# Editing an antibody against a Spo0A C-terminal domain

The target is a Eubacteriales protein containing the C-terminal domain of sporulation initiation factor Spo0A.

Target sequence: MKIYSEDAYHLLHRLGATANYTGFSYLVRALQLCAEEPERLLLVTKWLYPDVAKQYGTNWKAVERNIRTVGRVIWNSNRPLLEDLARRELSQKPCTAQLLAILHASLLPSGSSTDEE

Starting antibody Fv: VH: DVQLQESGPSLVKPSQTLSLTCSVTGDSITDEYWSWIRKFPGNRLEYMGYVDDAGNTDYNPSLKSRISITRDTSKNQYYLDLNSVTTEDTATYYCANVDLEYWGQGTLVTVSA VL: DIVLTQSPATLSVTPGNSVSLSCRASQSVDNFLHWYQQKSHESPRLLIKAADERLSGIPSRFSGSGSGTDFTLSINSVETEDFGMYFCQQDRGFHDTFGGGTKLEIK

In silico complex, binder last:
């Protein structure tokens, strides 16, 4: 599962995030890496963020901080859509790892599980 | 305008727990990762660990059995507890964000009988 | 852990002259090497991030260079306000580490 950059771009726009945020690009790249290797979501600070950081000439701390800013924008701009993607109500803004997991799952092709009992 | 300020005792006896508070203003502690750093006599700096935006921690391995970093989001404060201190823990303790761009003023803690 | 070795430990200089401070890493930190100034009774102040990026408000006489394992902080035409401790710090690894510091003092 490689490259969903246009799908991720449009989803983030629907959520109220725009490309003028540095974290927008980091988040799109993080989602691409998770599409290639979903286990990165289990190791965000030790694998996912460092891999994004390498591409952008920065460190994992800056990657996380900038994605977190986008997460706050999303929470304030379109919480209902974020909850729809999470398939549950969210009592508080998700942390950056939870946000990534929600977005990753929503960008996967639909499986056959939706037609079960 | 983020500001950080350490508070706590300046003198702790050996074998006791060193407990410090960092008060953060100008930002919510749930919007950042927060660190503790210390500077020993002789100017050696040591990174102690951080607490993330979900309250999870990562510690310097040399301190892992003795250190605890916690937070109270309602007070916008985070804390350092260092157990079983010795005179070797005498240092100036700083709180800072994880990027080490914003630092508190530092507080000297002396461990002495 | 990544060990940062700073040299010299003390550097005496007459104001107006230029100096270079060295930081060497035990393994590559790419460009994730940062420089701090600390004057007596003050907190560390970030001068240079990512090896060569001077922060806003830092005088242009400060510059950083290097990558991988060998890094240099240069101060052209040292001023009396520049005396104090200088530390390098890396955050390429899982745990930040600092160099042992260089004391810049008046000759």
């Amino acid at each position: 599962m490689k490259i969903y950059s246009e799908d991720a771009y449009h989803l983030l726009h629907r959520l109220g995030a725009t490309a003028n945020y540095t974290g927008f690009s980091y988040l799109v790249r993080a989602l691409q890496l998770c599409a290639e290797e979903p286990e990165r979501l289990l190791l965000v600070t030790k694998w996912l963020y460092p891999d994004v950081a390498k591409q952008y000439g920065t460190n994992w701390k800056a990657v996380e901080r900038n994605i977190r800013t986008v997460g706050r924008v999303i929470w304030n701009s379109n919480r209902p859509l974020l909850e729809d993607l999470a398939r549950r109500e969210l009592s508080q803004k998700p942390c950056t790892a939870q946000l990534l997991a929600i977005l990753h799952a929503s960008l996967l092709p639909s499986g056959s599980s939706t037609d079960e009992e | 305008d983020v500001q950080l300020q350490e508070s706590g005792p300046s003198l702790v006896k050996p074998s006791q727990t060193l407990s410090l508070t960092c008060s953060v203003t100008g930002d919510s502690i749930t919007d950042e990762y927060w660190s503790w750093i210390r500077k020993f006599p002789g100017n050696r700096l040591e990174y102690m660990g951080y607490v993330d935006d979900a309250g999870n921690t990562d510690y310097n391995p040399s301190l892992k059995s003795r250190i605890s970093i916690t937070r109270d989001t309602s007070k916008n404060q985070y804390y350092l507890d260092l157990n079983s201190v010795t005179t070797e823990d005498t240092a100036t303790y700083y709180c800072a964000n994880v990027d080490l761009e914003y630092w508190g003023q530092g507080t000297l803690v002396t461990v002495s009988a | 852990d990544i060990v940062l070795t700073q040299s010299p430990a003390t550097l005496s200089v007459t104001p107006g002259n230029s100096v270079s401070l060295s930081c060497r890493a035990s393994q590559s930190v790419d460009n994730f090497l940062h420089w701090y100034q600390q004057k007596s009774h003050e907190s560390p102040r970030l001068l240079i991030k990512a090896a060569d990026e001077r922060l806003s408000g830092i005088p242009s006489r400060f510059s950083g260079s290097g990558s991988g394992t060998d890094f240099t902080l240069s101060i052209n035409s040292v001023e009396t306000e520049d005396f104090g401790m200088y530390f390098c710090q890396q955050d390429r690894g899982f745990h930040d580490t600092f160099g042992g510091g260089t004391k810049l003092e008046i000759k």

The site is mostly helical and rich in positive charge, with K46, K61, R65, R68 and R72 alongside aromatic W60, acidic E64 and a loop carrying T58 and N59. The starting antibody meets it mainly with acidic and aromatic side chains.

Antibody residues are marked heavy or light and numbered sequentially along each chain; unmarked residues are the target's. Every structure and binding effect here is a computed prediction, not a measurement.

## Round 1

Under heavy D58->W and light D91->L, the interface is predicted to weaken. Heavy D58 in CDR-H2 forms a salt bridge with K46, and light D91 in CDR-L3 hydrogen-bonds to N59. Neither hydrophobic replacement can do the same, though the variant has no reliable pose and either edit could be responsible.

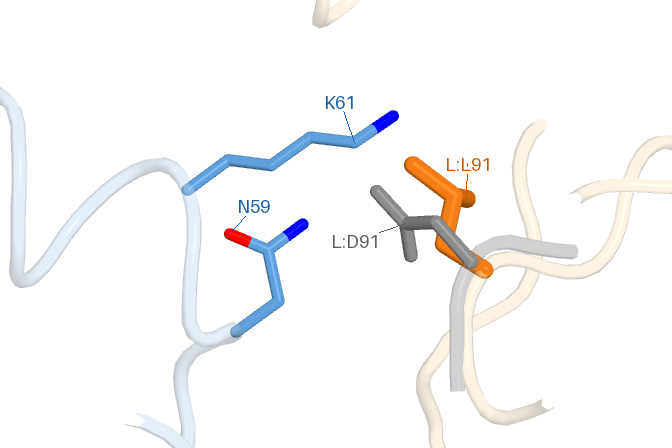
Light D91->L near N59 and K61, overlaid on the earlier pose, with the old side chain gray, the new one orange and target residues blue. Each close-up shows one of several predicted models, with close polar atoms joined by dashes; some don't hold up in repeat predictions, and the text doesn't count them.

## Round 2

Heavy E32->D with heavy Y50->P makes for a better predicted binder. The shorter CDR-H1 acid keeps its salt bridge with R68 and now also packs against it, while proline takes over tyrosine's contact with W60. The pose shifts, and neither edit can be credited alone. Both enter the working design.

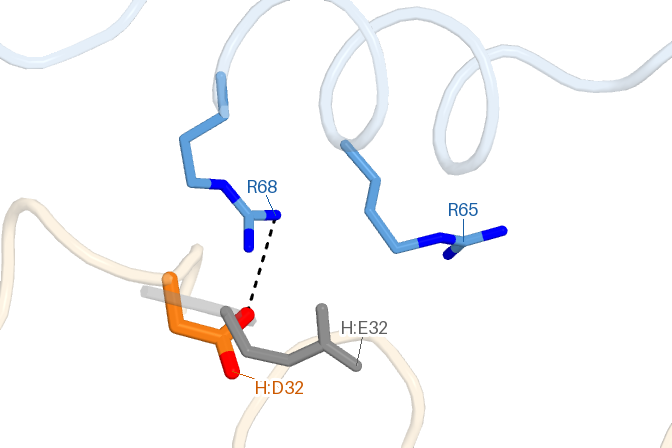
Heavy E32->D beside R65 and R68.

## Round 3

With light D91->T, the modelled interaction suffers badly. In the working design, this aspartate hydrogen-bonds to N59 through side chain and backbone, rests against K61 and pairs with its charge. Threonine is polar but neutral, and no dependable pose emerges, suggesting that a hydroxyl cannot replace the carboxylate.

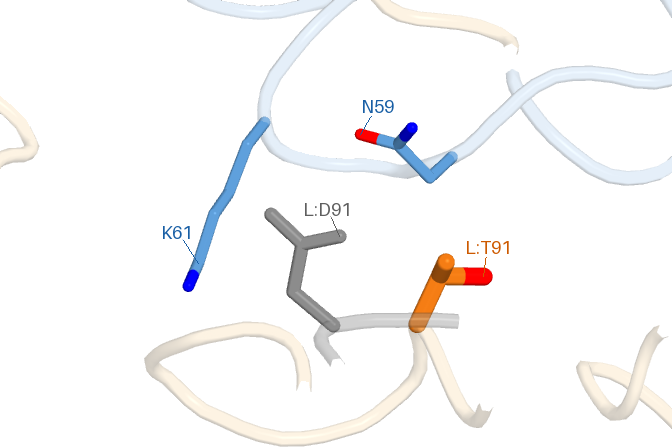
Light D91->T beside N59 and K61.

## Round 4

For heavy D31->P and heavy T57->Y, the computed call is strongly unfavorable. Heavy D31 makes a backbone hydrogen bond to R68 and a salt bridge with K93; heavy T57 has no stable contact. Proline removes the charge and constrains the backbone, a plausible cause, but the pose is uncertain and the tyrosine may contribute.

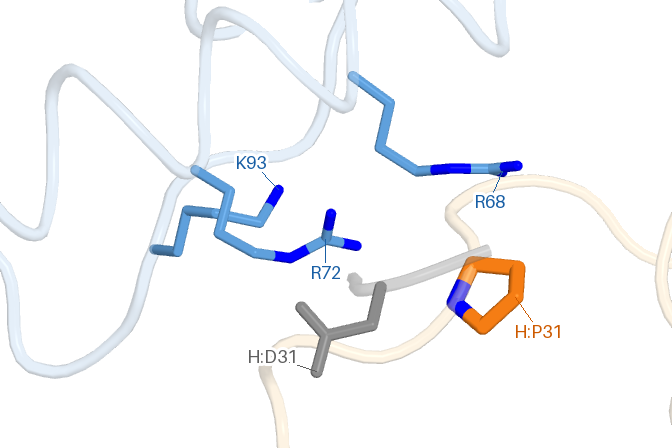
Heavy D31->P with R68, R72 and K93.

## Round 5

The variant with heavy D32->Y, heavy T57->R and heavy V98->I is dropped, as it is predicted to bind worse. It removes the acid paired with R68, adds positive charge near a basic site, and enlarges a CDR-H3 residue lying against W60 and K61. Without a trustworthy pose, these possible costs cannot be separated.

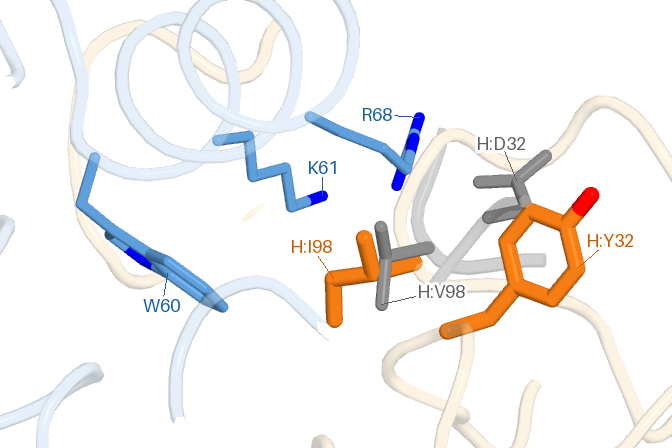
Heavy V98->I and heavy D32->Y with W60, K61 and R68.

## Round 6

With heavy Y33->V and heavy D99->K applied, predicted binding falls sharply. The ring of heavy Y33 lies against T45, W60 and E64, a span valine probably cannot cover. Heavy D99 pairs with R65, which lysine would be expected to repel. The variant finds no convincing pose.

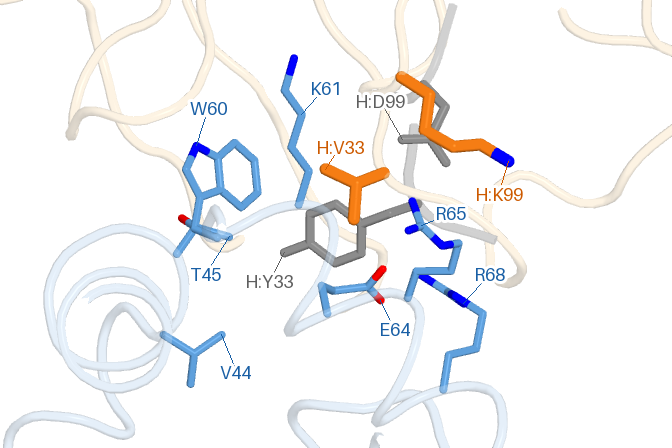
Heavy Y33->V and heavy D99->K among V44, T45, W60, K61, E64, R65 and R68.

## Round 7

Under heavy T30->A and light D91->V, the modelled interface becomes far weaker. Heavy T30 only grazes Q92, K93 and C95, whereas light D91 engages N59 and K61 closely. The pose is unresolved, but given round 3, losing the aspartate is the likelier cause.

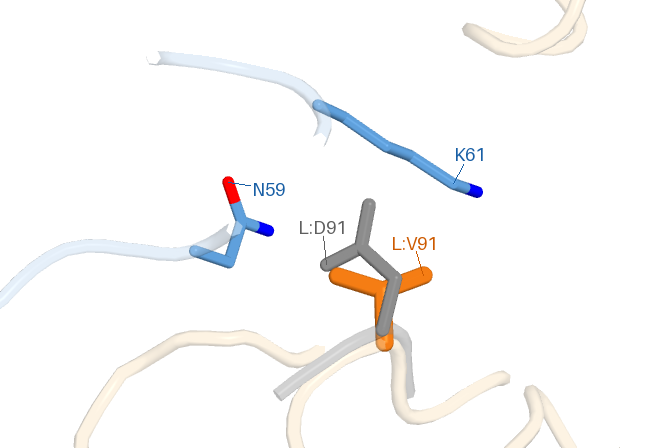
Light D91->V near N59 and K61, overlaid on the earlier pose.

## Round 8

Heavy D31->S with heavy A54->P makes for a worse predicted binder. Serine keeps the backbone hydrogen bond to R68 but loses the K93 salt bridge, and proline only brushes L42, where alanine packs. Heavy D32 also stops packing against R68. New contacts, heavy D53 with A97 and light F94 with P50, apparently fail to compensate.

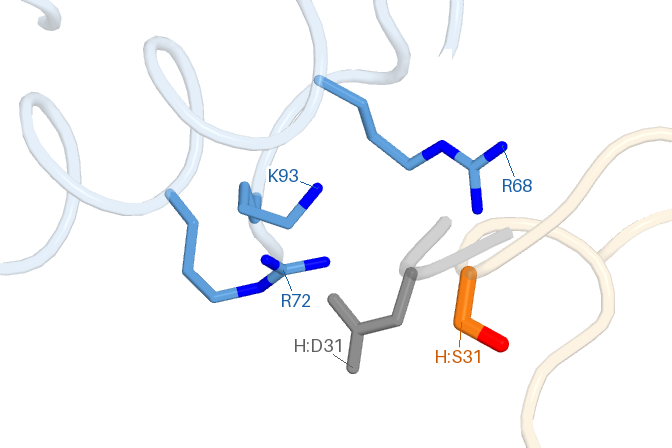
Heavy D31->S with R68, R72 and K93.

## Round 9

With heavy Y33->H, light R92->K and light D96->Y, the computed interaction suffers greatly. The edits shrink the ring against W60, replace an arginine that hydrogen-bonds to the backbone of T58, and remove a salt bridge with K61. Any of these could matter, and no reliable pose settles which.

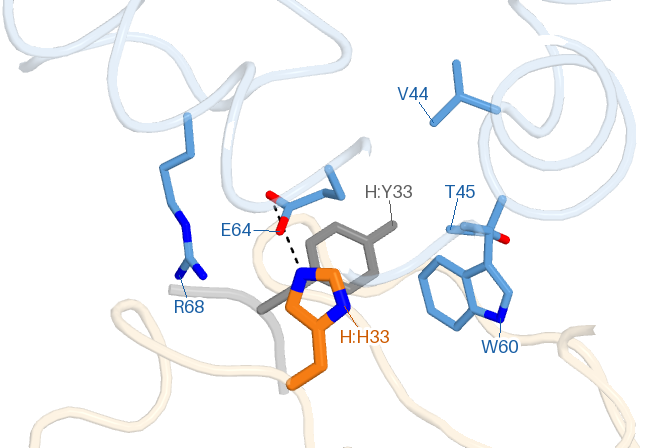
Heavy Y33->H among V44, T45, W60, E64 and R68.

## Round 10

For heavy N56->F, the predicted effect on binding is about neutral. Phenylalanine rests against L43 just as asparagine does, and light F94 picks up P50. Extra hydrophobic bulk seems to buy little at this CDR-H2 position, and the working design keeps its asparagine.

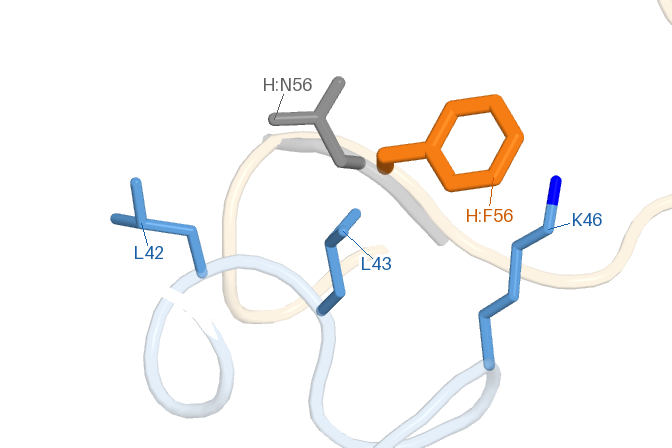
Heavy N56->F beside L42, L43 and K46.

## Round 11

The light D91->G variant is set aside, with far worse predicted binding. Glycine has no side chain to offer N59 or K61, and no credible pose appears. Together with the threonine result, this points to a need for aspartate's chemistry rather than a problem of crowding.

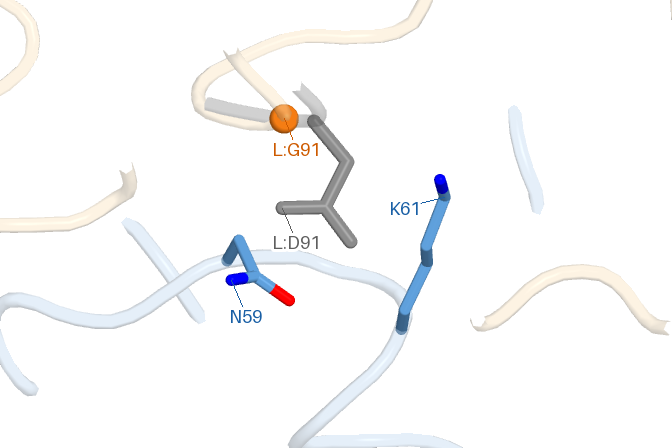
Light D91->G beside N59 and K61.

## Round 12

With heavy N56->G applied, binding is predicted to improve. Glycine only skims L43 and K46, and heavy D32 loses its packing against R68, so the contacts do not explain the gain. Glycine may let the loop adopt a more comfortable shape. It joins the working design.

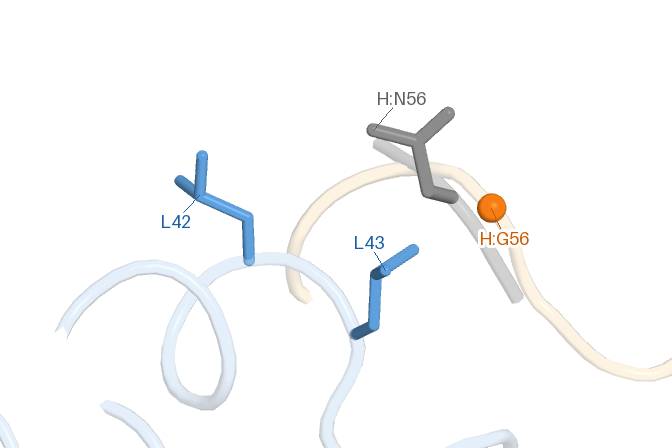
Heavy N56->G beside L42 and L43.

## Round 13

Under heavy P50->Y, heavy V98->N and light N31->K, the interface is predicted to become much stronger. The restored tyrosine lies against W60. Asparagine keeps valine's backbone hydrogen bond and packing with K61 but gives up W60, while light position 31 still makes no lasting contact.

The pose shifts, giving heavy Y33 a hydrogen bond to T45 but bringing heavy D32 and heavy D53 near the like charge of E64. The gain may come from this reseating, though no single edit can claim it. All three carry forward.

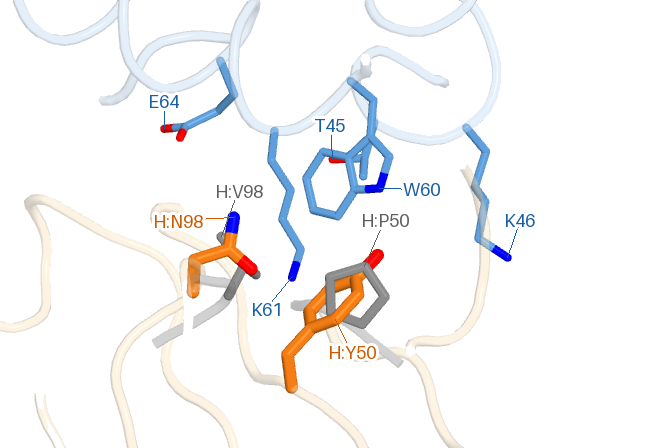
Heavy V98->N and heavy P50->Y with T45, K46, W60, K61 and E64.

## Round 14

Heavy D53->M, heavy A54->W and light F32->Y make for a far worse predicted binder. Despite its neighbor E64, heavy D53 packs against C95 and hydrogen-bonds to T96, bonds methionine is unlikely to keep. Tryptophan adds bulk where alanine grazes C95, and tyrosine adds a hydroxyl to the ring against T58 and N59. With the pose uncertain, the cause stays open.

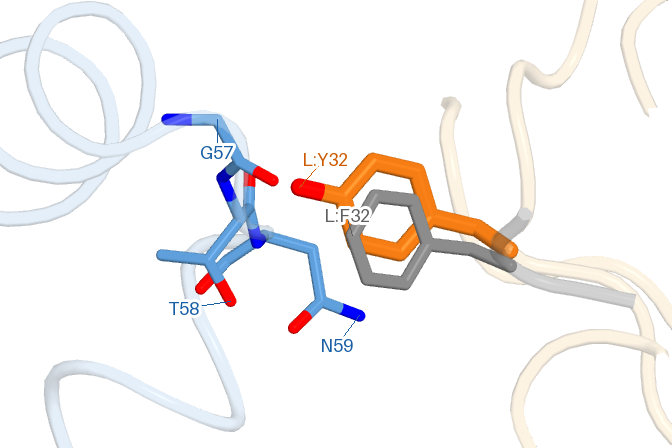
Light F32->Y near G57, T58 and N59, overlaid on the earlier pose.

## Round 15

With heavy D31->I, heavy D52->Y and light G93->R, the modelled interaction suffers severely. Isoleucine cannot pair with K93, and the other edits put large side chains at positions that lightly touch T45 and W60, respectively. Lost charge and crowding are both plausible, but there is no firm pose to check.

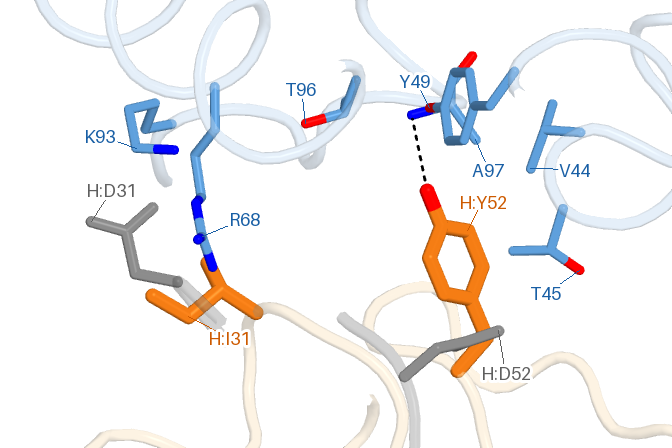
Heavy D52->Y and heavy D31->I among V44, T45, Y49, R68, K93, T96 and A97.

## Round 16

For light G93->Y and light D96->A, the computed verdict is strongly unfavorable. Tyrosine may not fit beside W60, and alanine removes a salt bridge with K61. No dependable pose emerges, and the effects cannot be told apart.

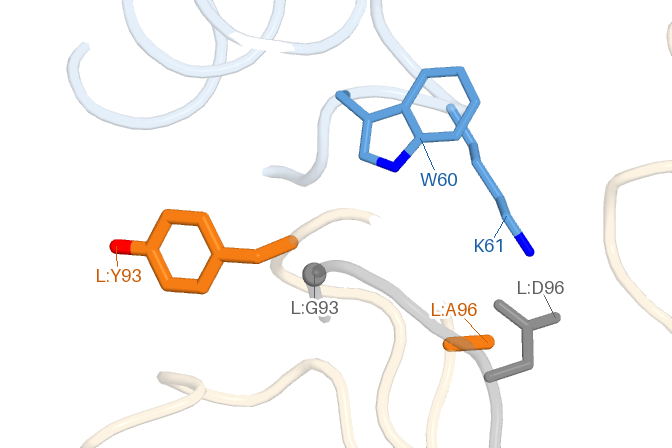
Light G93->Y and light D96->A beside W60 and K61.

## What the predictions favor

The best design comes from round 13, with a confidently modelled interface and far better predicted binding than the start. It carries heavy E32->D, heavy N56->G, heavy V98->N and light N31->K, with heavy Y50 restored.

Final sequence: VH: DVQLQESGPSLVKPSQTLSLTCSVTGDSITDDYWSWIRKFPGNRLEYMGYVDDAGGTDYNPSLKSRISITRDTSKNQYYLDLNSVTTEDTATYYCANNDLEYWGQGTLVTVSA VL: DIVLTQSPATLSVTPGNSVSLSCRASQSVDKFLHWYQQKSHESPRLLIKAADERLSGIPSRFSGSGSGTDFTLSINSVETEDFGMYFCQQDRGFHDTFGGGTKLEIK

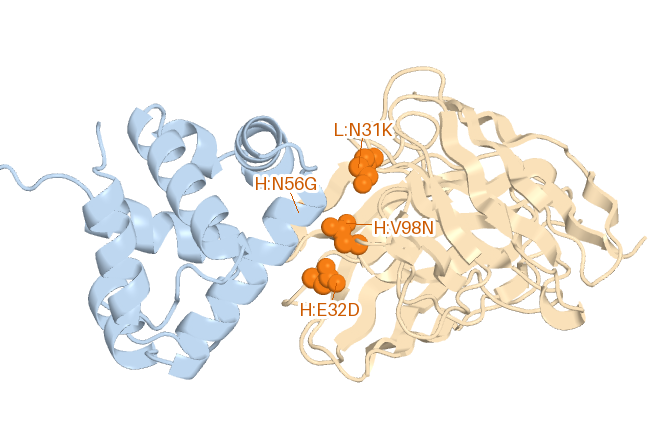
The final complex, with the target pale blue, the antibody pale orange and side chains that differ from the start as orange spheres.

Above all, the predictions favor acids facing the target's basic residues. The clearest case is aspartate at light 91, serving both N59 and K61. Light D96 also pairs with K61, while heavy D31, D32, D58 and D99 meet K93, R68, K46 and R65, respectively, though their support comes only from combined edits.

Aromatics supply much of the packing: heavy Y33, heavy Y50 and light F94 around W60, and light F32 against T58 and N59. Heavy D53 provides hydrogen bonds to T96, heavy N98 holds K61 through its backbone, and glycine is the best residue tried at heavy 56.

The predictions argue against neutralizing or reversing the paired acids and, more tentatively, against shrinking heavy Y33 or adding bulk at light G93.